Researcher: The target is ABC transporter family protein 91: MLQVKQLQGGYGASKVLFGVDLDIATRQVVSLIGRNGMGKTTTVKTIMGMLATQGGSILLDGQPIEGHAPHRIAQLGIGLVPEGRRVFGSLSVEENLIATARNTRAGWHVGRVFDLFPRLKERRAQSARTLSGGEQQMLAVGRALLINPRLLILDEATEGLAPLIRQEIWNCLRRLKEEGQTILVIDKNLKEMATLVDRHHVLEKGRVVWQGSPAELAAQPELAQRYLGV

The starting binder is this nanobody, numbered sequentially along its chain: QLQLVESGGGLVQPGGSLRLSCAASGFTFSNNPMAWVRQPHGKGLEYIATINIDGDLAYYSDSVKGRFTISRDNAKNTLYLQMNSLKPEDTAMYYCARLSMNFFSNDEYKGQGTQVTVSS

Modeller: All structures and binding effects here are computed predictions, not measurements.

Researcher: Evaluate N52→L, S100→M and S105→Q together: better binder, worse, or equivalent?

Modeller: Far worse, by prediction, so the starting design remains the reference. Binder N52 hydrogen-bonds to the backbone of target A101, while S100 and S105 only graze target F88 and R86, respectively. Leucine's side chain cannot make that bond, but the design has no reliable placement, and no single substitution can be blamed.

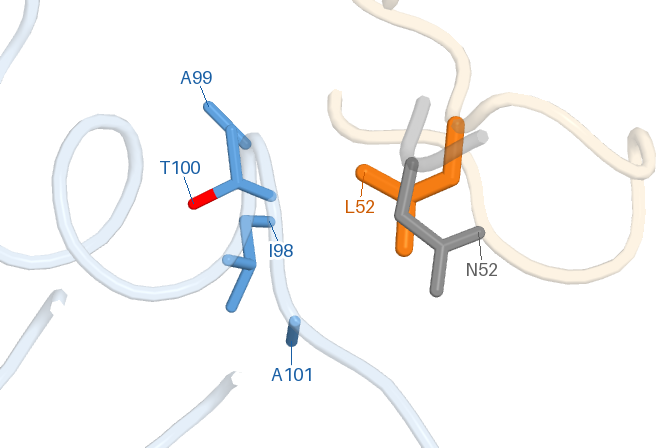
N52→L beside target I98, A99, T100 and A101, with the old side chain gray, the new orange and target residues blue. The close-ups each come from a single predicted structure, whose polar contacts are dashed; some don't hold up in repeat predictions, and the text doesn't count them.

Researcher: Claim: F104→N binds better than the reference. Agree or disagree?

Modeller: Disagree; predicted binding is worse, so F104 stays. It rests against target K45, M50, L80 and P82, and its backbone hydrogen-bonds to target R86. Asparagine keeps no steady contact, and binder T50 and F103 lose their packing on target A99 and A74, respectively. This largely nonpolar patch probably needs a large hydrophobic partner.

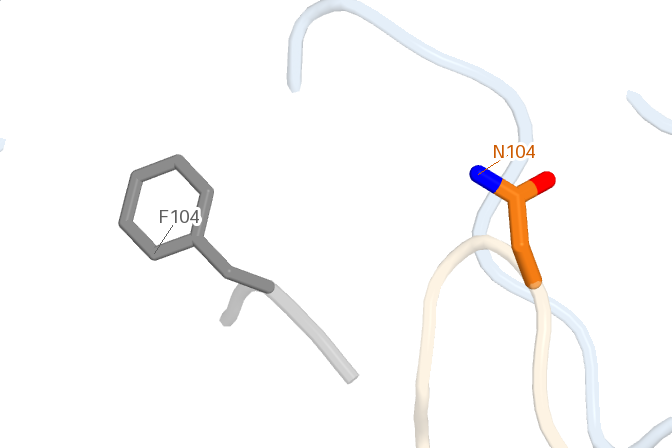
F104→N, with the old binder overlaid on the new pose and no target residue near enough to draw.

Researcher: Does N31→D improve binding?

Modeller: No; modelled binding is about the same, and N31 stays. Aspartate still lies against target H71 and hydrogen-bonds to Q75. It loses the hydrogen bond to H71, apparently at little net cost.

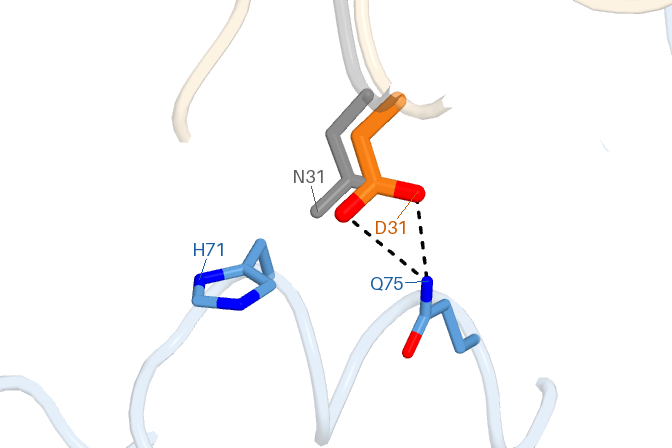
N31→D beside target H71 and Q75.

Researcher: Would L57→F be preferred over the reference?

Modeller: No, the reference is predicted to bind far better and stands. Binder L57 only brushes target I98, A101 and T104, yet with phenylalanine no dependable pose emerges. The ring may not fit, though such light contacts leave the cause unclear.

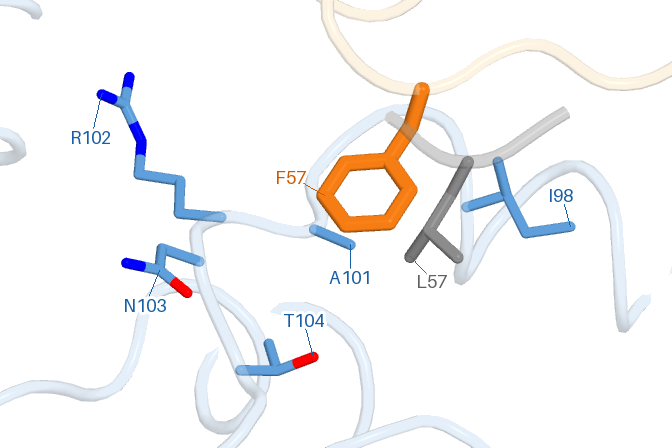
L57→F near target I98, A101, R102, N103 and T104.

Researcher: Is N106→L likely to harm binding?

Modeller: No, it is predicted to be neutral, so N106 stays. Leucine keeps the packing against target R86, V87 and F88 but gives up hydrogen bonds to R143 and the R86 backbone. Covering this loop may matter more than bonding to it.

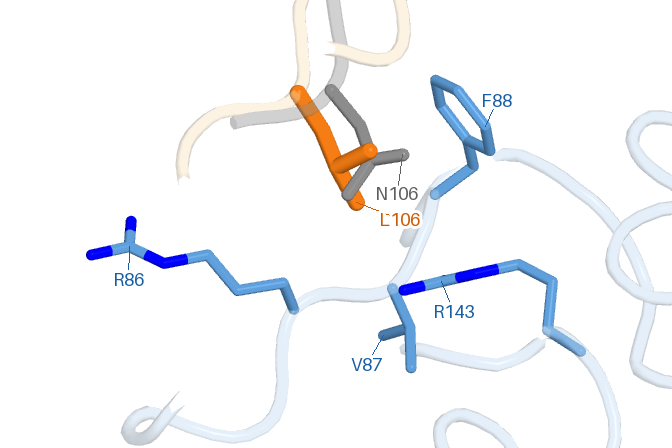
N106→L beside target R86, V87, F88 and R143.

Researcher: Does P33→V weaken the binder's hold?

Modeller: Yes, the predicted hold is greatly reduced, and proline stays. Binder P33 sits against target A99, whereas the valine design cannot be placed confidently. Proline restricts the backbone, so it may also shape this binder loop.

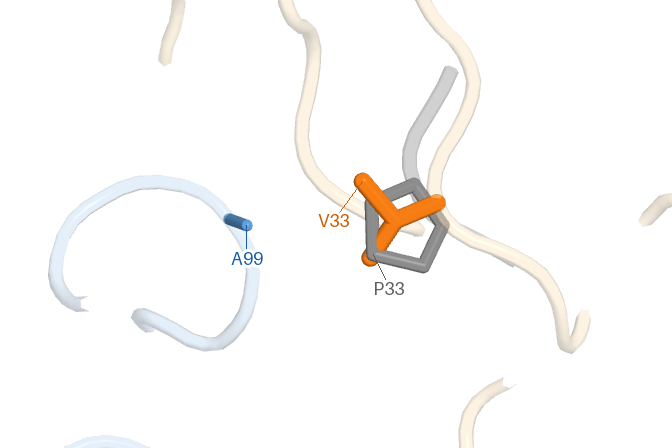
P33→V beside target A99.

Researcher: Evaluate M101→N: better, worse, or equivalent?

Modeller: Better, by prediction, and it becomes the reference. Methionine lies against target F88 and T100; asparagine only skims T100. Hydrogen bonds from binder N31 to target Q75 and from binder N106 to the target R86 backbone also disappear. These contacts do not explain the gain.

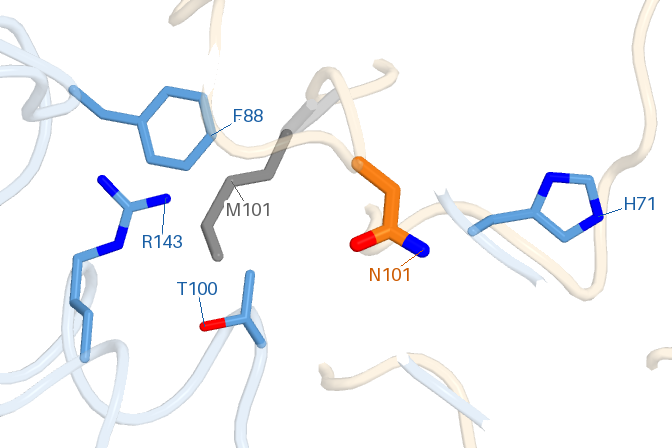
M101→N with target H71, F88, T100 and R143.

Researcher: Claim: F104→W binds better than this reference. Agree or disagree?

Modeller: Agree, it is predicted to bind better and is carried forward. Tryptophan keeps phenylalanine's contacts with target K45, M50 and L80 and adds M48, while binder N31 regains its bond to target Q75. The larger ring system probably covers more of the hydrophobic patch, consistent with asparagine's poor showing here.

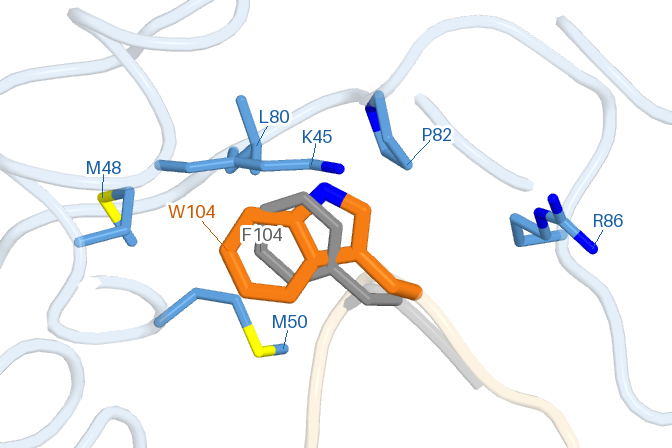
F104→W among target K45, M48, M50, L80, P82 and R86.

Researcher: Does Y59→H represent an improvement?

Modeller: Yes, a predicted improvement, and it joins the reference. Both rings lie against E94, E95 and I98 on a target helix. Binder T50 loses its hydrogen bond to target E95, and binder F103 its contact with target G79. Histidine might suit the glutamates if partly protonated, but no new contact accounts for the gain.

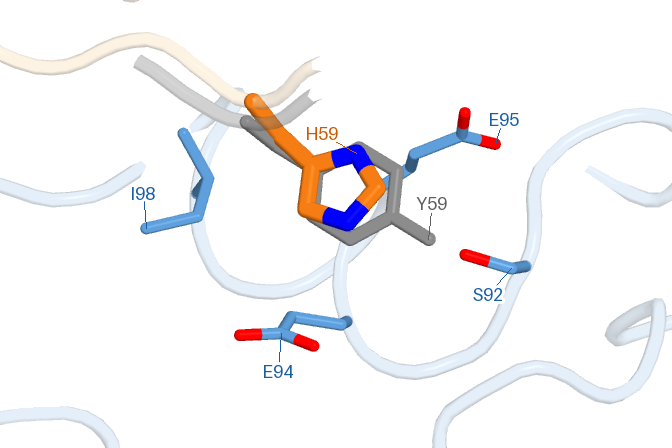
Y59→H beside target S92, E94, E95 and I98.

Researcher: Would a design with H59→Y, W104→F and N106→P be preferred?

Modeller: No, the reference is expected to bind far better and is retained. Tyrosine touches the same helix residues, and binder T50 regains its bond to target E95. Phenylalanine trades target M48 for P82, proline keeps the loop packing but loses the bond to target R143, and binder F103 leaves target A74. Undoing two favorable substitutions probably contributes, leaving proline's own effect unknown.

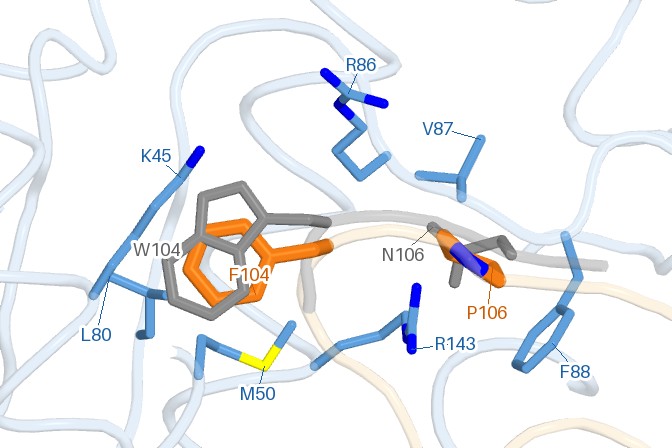
W104→F and N106→P with target K45, M50, L80, R86, V87, F88 and R143.

Researcher: Are I53→V, L99→Y and D107→W together likely to be harmful?

Modeller: Yes, the predicted harm is large, and none is kept. In the reference, binder I53 meets target R102, binder L99 nestles against target F88 and L91, and binder D107 grazes F88. The new design has no trustworthy pose. Two added aromatics might crowd target F88, but their effects cannot be separated from valine's.

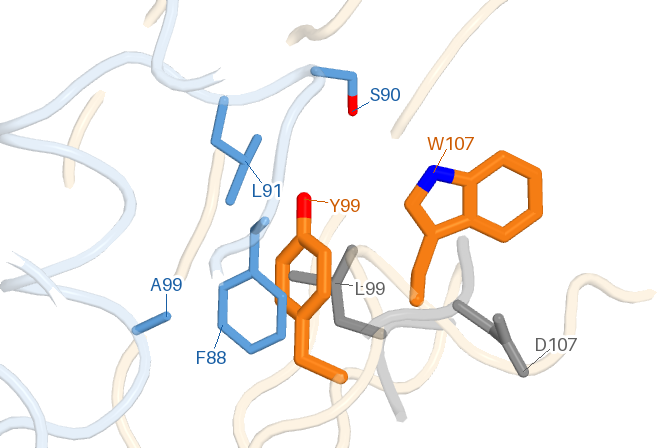
L99→Y and D107→W near target F88, S90, L91 and A99.

Researcher: Does N106→K loosen the hold on the target?

Modeller: No, the computed hold is essentially unaffected, so the reference stands. Lysine still covers target R86, V87 and F88 and lies against R143 instead of hydrogen-bonding to it, bringing two positive charges close. Binder F103 also regains target G79. As with leucine, retained packing seems sufficient.

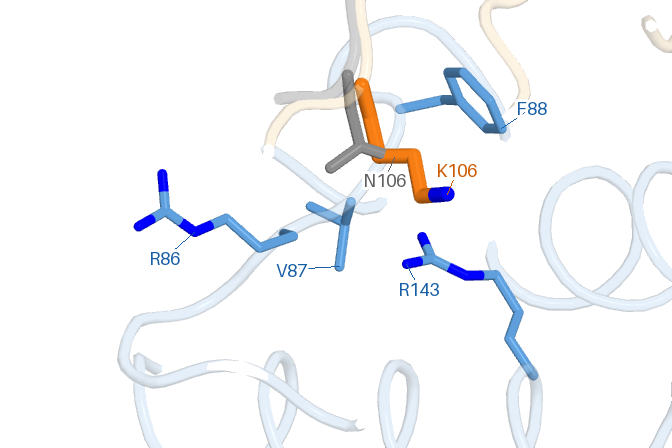
N106→K beside target R86, V87, F88 and R143.

Researcher: Evaluate N31→T, N52→F and L57→Y together: better, worse, or equivalent?

Modeller: Far worse in the prediction, so all are dropped. In the reference, binder N31 and N52 hydrogen-bond to target H71 and the A101 backbone, respectively, and binder L57 touches target A101 and N103. No reliable pose emerges, echoing earlier changes at binder positions 52 and 57. A lost bond or added bulk could be responsible.

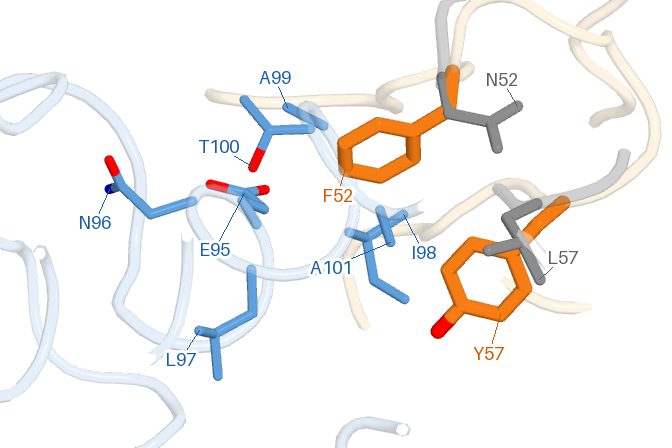
N52→F and L57→Y, overlaid on the earlier design's pose, beside target residues E95 through A101.

Researcher: Claim: combining N32→D, N102→D and N106→K beats the reference. Agree or disagree?

Modeller: Agree, modelled binding is better, and all three are carried forward. Binder position 32 has no steady contact before or after, D102 loses asparagine's contact with target M50, and K106 again swaps the bond to target R143 for packing. Binder F103 gains target P70, while binder D56 and L57 leave target N103, and L57 also leaves target A101. Lysine alone is neutral, suggesting that one or both aspartates matter, perhaps together with it; the contacts do not show how.

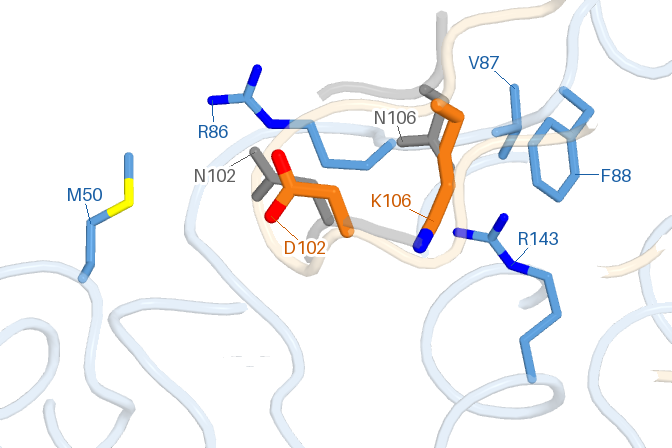
N106→K and N102→D with target M50, R86, V87, F88 and R143.

Researcher: Does combining N31→H, S100→R and F103→L improve binding?

Modeller: No, it is a large predicted regression and is not kept. Histidine preserves the bond and packing with target H71, and arginine, like serine, hardly reaches target F88. Leucine keeps target M48 and L80 but loses P70 and A74. Binder I53 also leaves target R102, although binder D56 and L57 recover their contacts. Reduced hydrophobic coverage is a plausible cause, but F103→L is not tested alone.

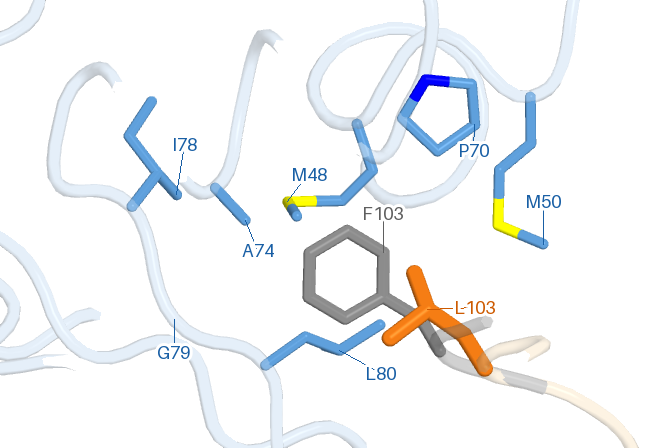
F103→L among target M48, M50, P70, A74, I78, G79 and L80.

Researcher: Which design is best overall?

Modeller: The one carrying N32→D, Y59→H, M101→N, N102→D, F104→W and N106→K, predicted to bind far better than the start, with a confidently modelled interface: QLQLVESGGGLVQPGGSLRLSCAASGFTFSNDPMAWVRQPHGKGLEYIATINIDGDLAHYSDSVKGRFTISRDNAKNTLYLQMNSLKPEDTAMYYCARLSNDFWSKDEYKGQGTQVTVSS

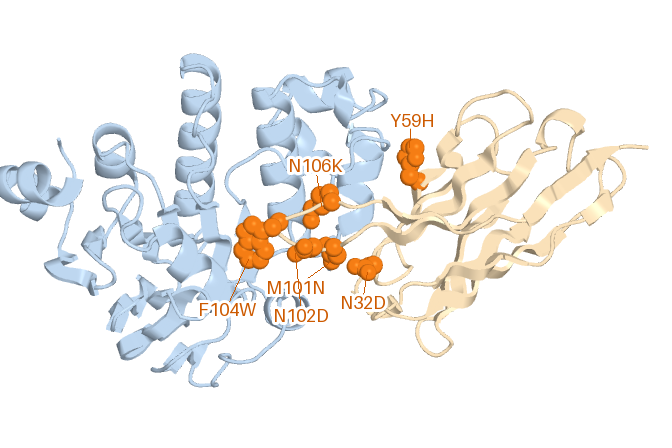
The final complex, with the target pale blue, the binder pale orange and side chains that differ from the start as orange spheres.

Researcher: What does this target want from a binder?

Modeller: The predictions favor large aromatics at binder positions 103 and 104, covering target M48, M50, P70, A74 and L80. The evidence is clearest at 104, where tryptophan beats phenylalanine and asparagine does worse.

Along the target loop from R86 to L91, binder Y47, L99 and position 106 supply packing, and binder E108 adds hydrogen bonds. Asparagine, leucine and lysine all serve at 106. Against the target helix from E94 to T100, the predictions favor binder P33, histidine over tyrosine at 59, and asparagine over methionine at 101. Just beyond, the best design keeps binder N52 bonded to the target A101 backbone, while target R102 meets binder I53 and forms a salt bridge with binder D54.

The predictions argue against a small polar residue at binder position 104, valine at 33 and phenylalanine at 57. They also caution against enlarging 52, 99 or 107 and shrinking 103, though that evidence comes only from combined substitutions.